Scientist: How does an antibody grip a site where greasy strands lie beside loops rich in lysine and arginine? It must cover the hydrocarbon without stranding the charges. The target is a DUF4251 domain-containing protein from Lacibacter.

Target sequence: MKQLVLVLALSILSTYSFAQEITFESGHQKHNNKPAMFGNVSSRFTPSQTFISDVMNYRLNQQVDLFITTGLRFKGEVSSITSDAPGLTTVTVQSTDRPGLLLSISRITMPDQTITYRGIMISRKHSDMLMLEKDPVTGNYTWNKKQVSNMLAD

Starting antibody Fv: VH: QVQLVQSGAEVKKPGASVKVSCRASGYPFGSHYLSWVRQAPGQGLEWMGWILPGAEFADYSQKLQGRVTMTTDTSTNTVYMELRTLQSDDTAVYYCARIPVYSEGGDDEDDMDVWGQGTTVTVSS VL: DVVMTQSPLSLPVTLGQPASISCRSSQSLLDSDGDQDLNWFQQGPGQSPRRLIYKASNRDSGVPDRFSGSGSGTDFTLKISRVEAEDVGVYYCMQDLSSSDTFGGGTKVEIK

The two are predicted to dock like this:
Amino acid sequence: MKQLVLVLALSILSTYSFAQEITFESGHQKHNNKPAMFGNVSSRFTPSQTFISDVMNYRLNQQVDLFITTGLRFKGEVSSITSDAPGLTTVTVQSTDRPGLLLSISRITMPDQTITYRGIMISRKHSDMLMLEKDPVTGNYTWNKKQVSNMLAD
Amino acid sequence: QVQLVQSGAEVKKPGASVKVSCRASGYPFGSHYLSWVRQAPGQGLEWMGWILPGAEFADYSQKLQGRVTMTTDTSTNTVYMELRTLQSDDTAVYYCARIPVYSEGGDDEDDMDVWGQGTTVTVSS
Amino acid sequence: DVVMTQSPLSLPVTLGQPASISCRSSQSLLDSDGDQDLNWFQQGPGQSPRRLIYKASNRDSGVPDRFSGSGSGTDFTLKISRVEAEDVGVYYCMQDLSSSDTFGGGTKVEIK
Repeated sequence: MKQLVLVLALSILSTYSFAQEITFESGHQKHNNKPAMFGNVSSRFTPSQTFISDVMNYRLNQQVDLFITTGLRFKGEVSSITSDAPGLTTVTVQSTDRPGLLLSISRITMPDQTITYRGIMISRKHSDMLMLEKDPVTGNYTWNKKQVSNMLAD
Repeated sequence: QVQLVQSGAEVKKPGASVKVSCRASGYPFGSHYLSWVRQAPGQGLEWMGWILPGAEFADYSQKLQGRVTMTTDTSTNTVYMELRTLQSDDTAVYYCARIPVYSEGGDDEDDMDVWGQGTTVTVSS
Repeated sequence: DVVMTQSPLSLPVTLGQPASISCRSSQSLLDSDGDQDLNWFQQGPGQSPRRLIYKASNRDSGVPDRFSGSGSGTDFTLKISRVEAEDVGVYYCMQDLSSSDTFGGGTKVEIK
């Protein structure tokens, strides 16, 4: 009888610890030892009014110096301009002062002839990224900071 | 066990396209970028580009931009590399390799820790 | 692109003797975190490449301690303290500082 009571008590305590561990482990992000690229950058901000049009008009090998937001300037060289599909144009800029960092903006012409944009700032050596996203209600674009490890966390 | 398994050998004529697959298993598919590297007969390794699964973004070598497209199928944990307008100097073994998005316990797993078995592509007229 | 230059192109070695392979980059591989973004790979005959060394001097898991990497900036060295028969193959350095990985031309190690 005392062994059974002890076993039940240990089982109850184990169940409680398991529930707490599950709650903490259900978080979206494990500790990542890669450094942040955008640590001094707001988690969400609006591009300048001319940002998208300026990038889409760049030429291959053009040197650029962009104010992105407080705490982020992008100095780089246009490394590719591609039209891999009808209605798709992508401009990619390689950073010259932050090796490994890329800025890429895509212009997409939809079947109904409306135009939408996508954007990314990313480095394989860093844990965070910025994504240019369109608000579905207002149609306005914002840059949003993301963890790269969360791209398939769904 | 972590594996990258590639599609079989291909023989193509100049001007054709080839699409090589790389199926990942044994790890979460979105935990790694996938990179493609080729090796012409008797030659060294040449980087082609990388893709982040789940994002609509790939970065390609400047030499190959306009001819290469990388895509993913998250339902099968597969990355595809398509090379268009093939020429005889595209004859090579094509490898996929993974690059961790996430680094645990330091920087010891930053690049190309696991490779596929290679896919031979022969371009001849 | 960062250009990687290896020497020698061919390295005949005697079993049990040391071997040394040099790699030079066209620009410093020191990253903003203080790491040297230089890797070493080994490719046996008919095999896929295998990583040996990352961040210039760190051995990958399962790599024998007879392999060591050193160097900084633009000059890097892979050493094998005592060459064994299984070490035959082609060795490549690779930089991953930039978004575009680039490889050296390779060094073929063979037993005399």

Colleague: Numbering runs sequentially along each chain. Structures and outcomes alike are computed, with no assay behind them. Each variant is compared with the template, the best design so far.

Scientist: How would you classify the effect of heavy-chain Y102M with light-chain S98Q?

Colleague: Predicted binding increases, so both enter the template. In CDR-H3, methionine keeps tyrosine's contacts with target K30 and N32 and adds S149, perhaps through its flexibility. In CDR-L3, the longer glutamine rests against target P99. Heavy-chain E104 also gains a salt bridge to target K30. Either substitution could be responsible.

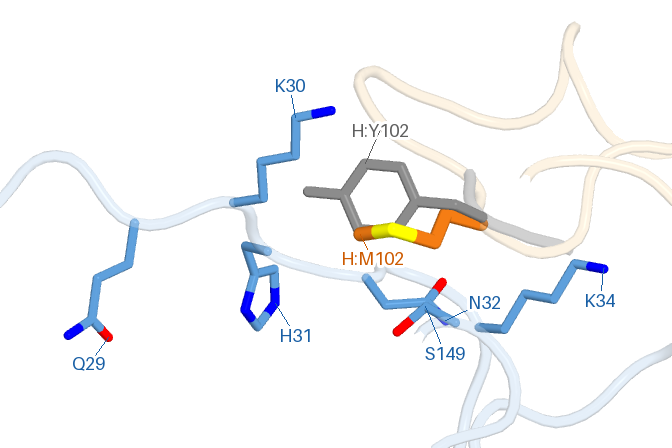
Heavy-chain Y102M near target K30, N32 and S149, with the old side chain gray, the new one orange and target residues blue. Only one of the repeated predictions is pictured each time, with dashes for its possible hydrogen bonds; the discussion ignores those that don't recur across predictions.

Scientist: Would heavy-chain F57M with light-chain D33N and S99N hurt binding?

Colleague: Yes, it's predicted to hurt badly. Methionine in CDR-H2 still covers target L102, S104, I120 and I122, and both asparagines keep their predecessors' contacts. Heavy-chain L52 loses target V148, but the contacts hardly explain so large a drop.

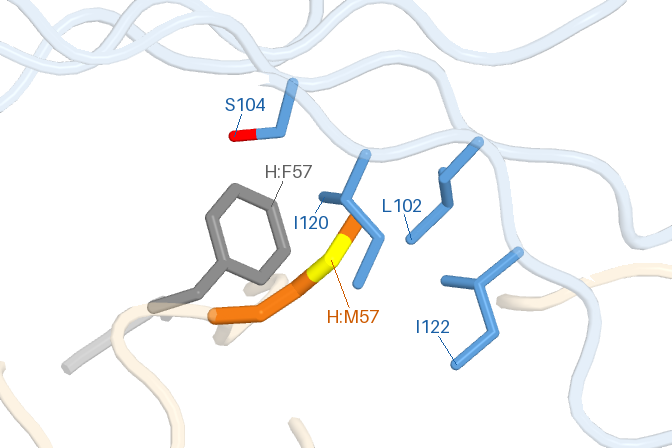
Heavy-chain F57M beside target L102, S104, I120 and I122.

Scientist: Does heavy-chain Y33W with F57M hold the target more firmly?

Colleague: No, far less firmly in the prediction. Tryptophan in CDR-H1 keeps target R124 and adds I122, while methionine again keeps phenylalanine's partners. A flat, rigid ring may suit that strand surface better than a flexible chain, though F57M isn't tested alone.

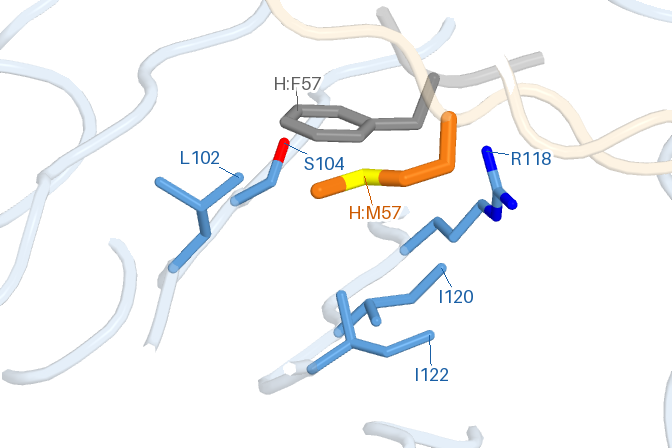
Heavy-chain F57M among target L102, R118, I120 and I122.

Scientist: What's your estimate for heavy-chain A55F with F57L?

Colleague: It likely impairs binding severely. The new phenylalanine reaches target I120, M129 and M151, which alanine scarcely approached, but leucine retains only I120 from the old ring's patch. Neighboring bulk apparently cannot replace that coverage.

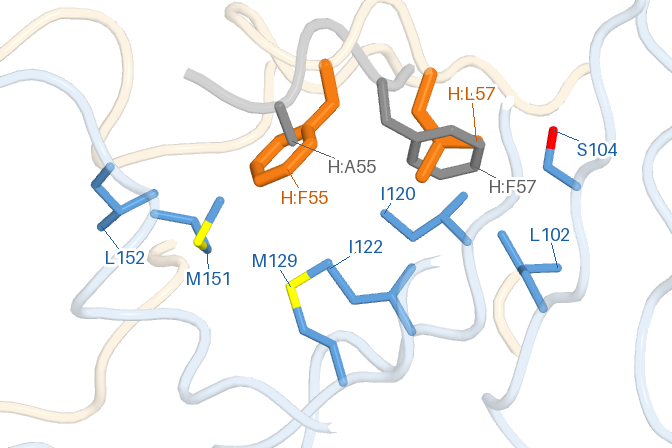
Heavy-chain F57L and A55F near target I120, I122, M129 and M151.

Scientist: Would heavy-chain Y33F and G105Y with light-chain L97Y mature affinity?

Colleague: No, predicted affinity erodes. Phenylalanine keeps target R124 and adds I122, heavy-chain Y105 meets target H31, and light-chain Y97 stays on target P99. However, heavy-chain M102 and E104 both lose target K30, which may outweigh the added aromatic contact.

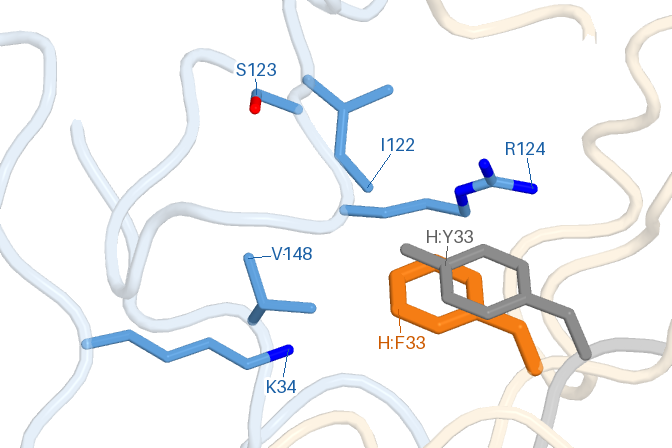
Heavy-chain Y33F near target I122 and R124.

Scientist: How do you classify heavy-chain V101S with light-chain S32N and L97R?

Colleague: Computed binding increases, and all three join the template. Serine gives up valine's packing against target V148 and S149 but still hydrogen-bonds to K34. Asparagine in CDR-L1 bonds to the backbone of target D97. Arginine keeps target P99 while its backbone bonds to G100 and K125. The antibody also repositions, bringing heavy-chain F29 and S31 against target A153 and M151, so no single substitution gets the credit.

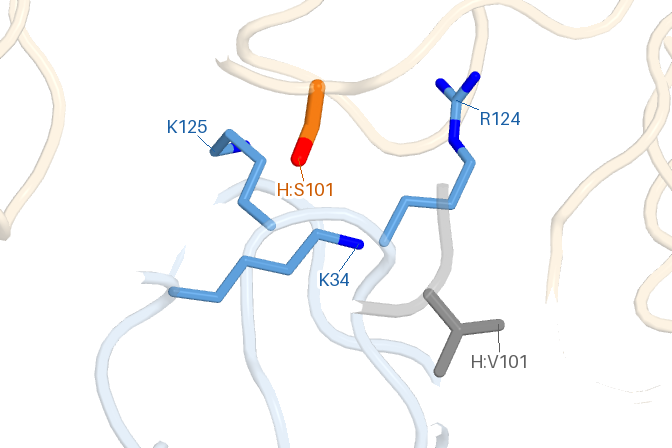
Heavy-chain V101S near target K34, R124 and K125, with the old binder laid onto the new pose.

Scientist: Would heavy-chain W50E with D110Q weaken the grip?

Colleague: Yes, it's expected to. Glutamate forms a salt bridge with target R124 but loses tryptophan's contact with L102. Position 110 has no lasting contact either way. A broad ring spanning leucine and arginine may be worth more than another charge pair.

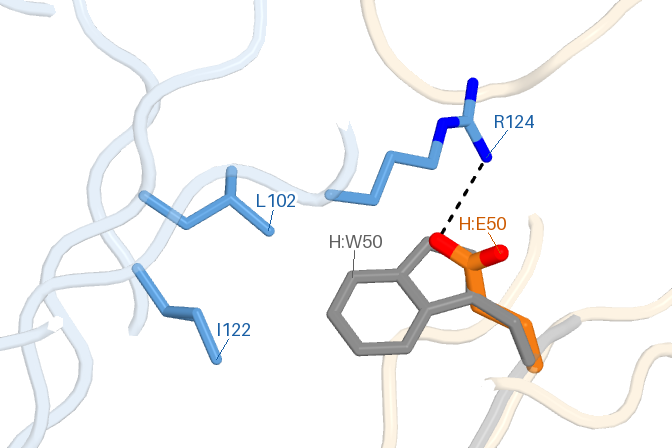
Heavy-chain W50E beside target L102, I122 and R124.

Scientist: Is the target held more firmly with heavy-chain Y33E, S35K and D108R?

Colleague: No, less firmly as modelled. Glutamate only grazes target I122 and R124, where tyrosine sat snugly. Lysine finds no stable partner, and arginine touches target H31 without aspartate's hydrogen bond. The pose moves too, which blurs the cause.

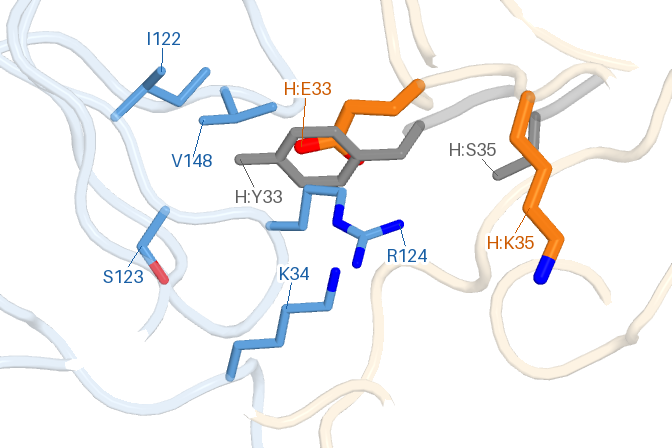
Heavy-chain Y33E and S35K near target K34, I122 and R124.

Scientist: What do you expect from heavy-chain F57L with light-chain S99F and S100L?

Colleague: Likely a large impairment. Heavy-chain L57 merely brushes the strand patch as the pose shifts. Light-chain F99 keeps its backbone bond to target R124 but, lacking a hydroxyl, loses the bond to Q94. Light-chain L100 makes no consistent contact.

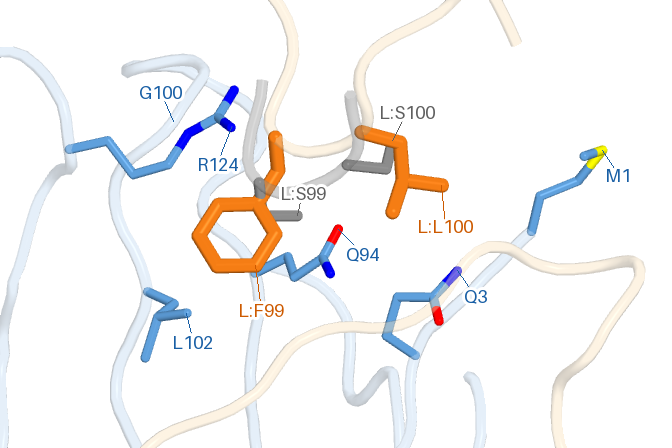
Light-chain S99F and S100L near target Q94, L102 and R124.

Scientist: Is heavy-chain M102H with light-chain S100Q and D101R affinity-maturing?

Colleague: No, predicted affinity falls sharply. Histidine loses methionine's contacts, now target N33 and K34, and glutamine only skims target Q94. Light-chain R101 replaces a salt bridge to target R124 with a like charge. Repulsion is the plausible culprit, and the pose shifts.

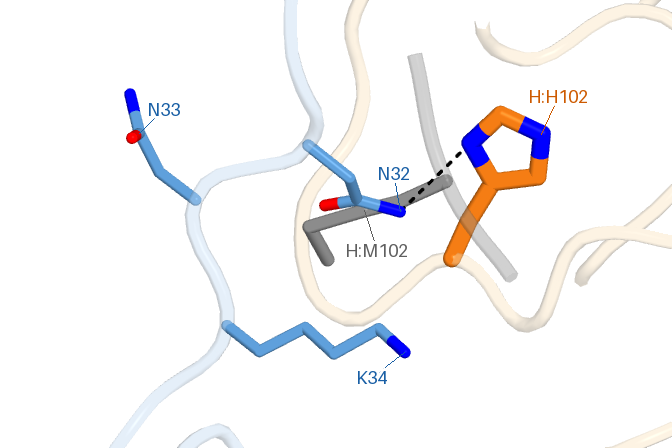
Heavy-chain M102H near target N32, N33 and K34.

Scientist: How would you class heavy-chain G54L with light-chain D31W and S99T?

Colleague: Predicted binding decreases. Leucine gains target M151 and L152, and threonine preserves serine's hydrogen bonds. Tryptophan, though, trades aspartate's contact with target K125 for P99, while heavy-chain F29 and S31 lose target A153 and M151. The added bulk may displace better contacts.

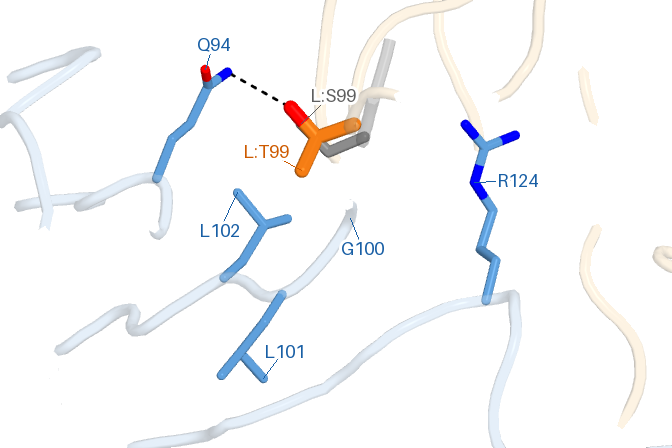
Light-chain S99T beside target Q94, G100, L102 and R124.

Scientist: Would heavy-chain P28E and G30S with light-chain R97D hurt?

Colleague: No, likely no real effect, so the template stays. Glutamate remains peripheral, and serine bonds to target A153's backbone as heavy-chain F29 loses that residue. Aspartate swaps packing on target P99 for a K125 salt bridge while keeping both backbone bonds. Those bonds may matter more than this position's charge.

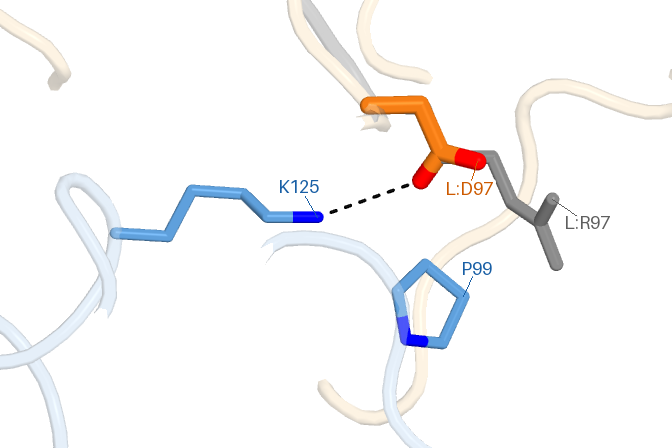
Light-chain R97D near target P99 and K125.

Scientist: Does heavy-chain S31Y with M102L give a firmer hold?

Colleague: No, it's predicted to hold about as firmly, and isn't kept. Tyrosine spreads along target S149 through L152 but forfeits the backbone bond to M151. Leucine loses target N33 and K34. Gains and losses may cancel.

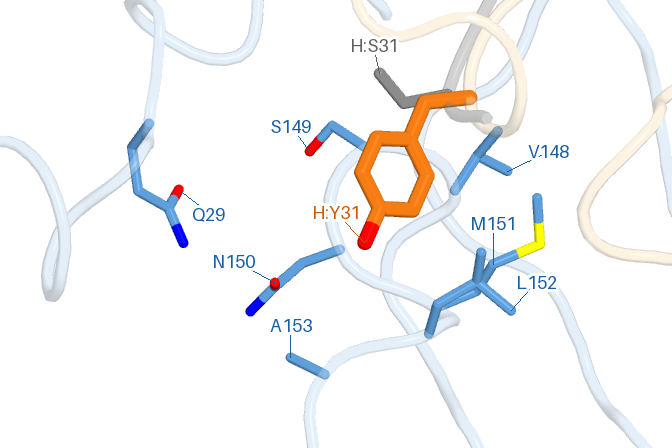
Heavy-chain S31Y beside target S149, N150, M151 and L152.

Scientist: What's your estimate for heavy-chain S101D with E104N?

Colleague: It likely maintains binding, leaving the template unchanged. Aspartate exchanges the hydrogen bond to target K34 for contact with K125, and position 104 stays marginal. Heavy-chain D108 gains a salt bridge to target K30. This loop seems able to trade polar partners.

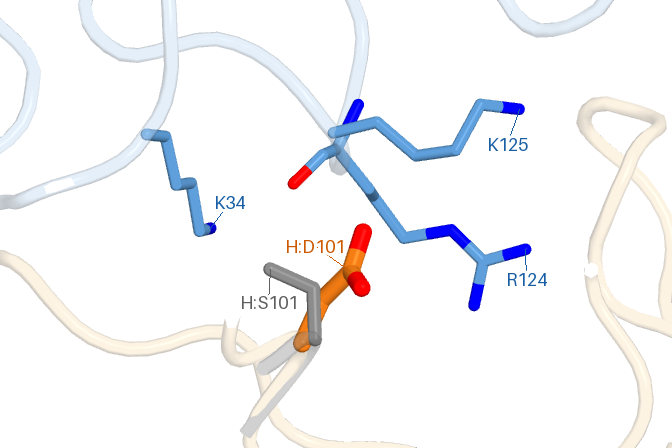
Heavy-chain S101D near target K34, R124 and K125.

Scientist: Would heavy-chain S31R, L52R and S101A count as maturation?

Colleague: No, computed affinity erodes heavily. Heavy-chain R31 loses target S149 and M151, R52 leaves target V148 for M151, and alanine drops the K34 bond for a backbone bond to target N32. The pose changes, perhaps because long, charged side chains fit poorly near this largely nonpolar stretch.

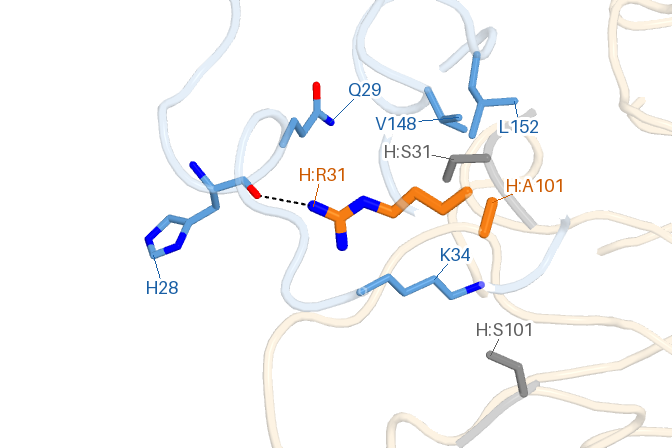
Heavy-chain S31R and S101A near target K34, V148 and L152, with the old binder laid onto the new pose.

Scientist: Which design comes out best?

Colleague: The one carrying heavy-chain V101S and Y102M with light-chain S32N, L97R and S98Q. It is predicted to bind far better than the start, with a confidently modelled interface.

Its sequence: VH: QVQLVQSGAEVKKPGASVKVSCRASGYPFGSHYLSWVRQAPGQGLEWMGWILPGAEFADYSQKLQGRVTMTTDTSTNTVYMELRTLQSDDTAVYYCARIPSMSEGGDDEDDMDVWGQGTTVTVSS VL: DVVMTQSPLSLPVTLGQPASISCRSSQSLLDNDGDQDLNWFQQGPGQSPRRLIYKASNRDSGVPDRFSGSGSGTDFTLKISRVEAEDVGVYYCMQDRQSSDTFGGGTKVEIK

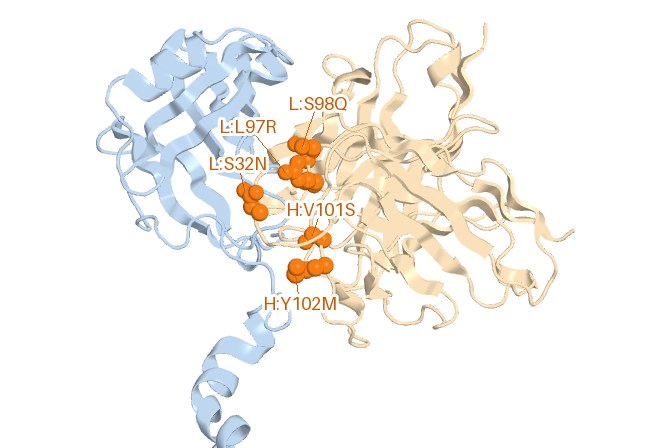
The final complex, with the target pale blue, the binder pale orange and side chains that differ from the start as orange spheres.

Scientist: What does this target want from a binder?

Colleague: Substitutions come in groups, so each lesson is an inference. The predictions favor aromatic cover: heavy-chain F57 over target L102, I120 and I122, with heavy-chain Y33 and W50 against target R124. Every variant replacing F57 fares far worse.

They also favor acids at the basic loop, light-chain D101 facing target R124 and light-chain D37 facing target K125. Hydrogen bonds complete the fit, from the backbone of light-chain 97 and a small hydroxyl side chain at light-chain 99. Heavy-chain 101 accommodates serine or aspartate.

They argue against a positive charge at light-chain 101, arginines together at heavy-chain 31 and 52, and giving up the central aromatic rings for acids or for extra bulk nearby.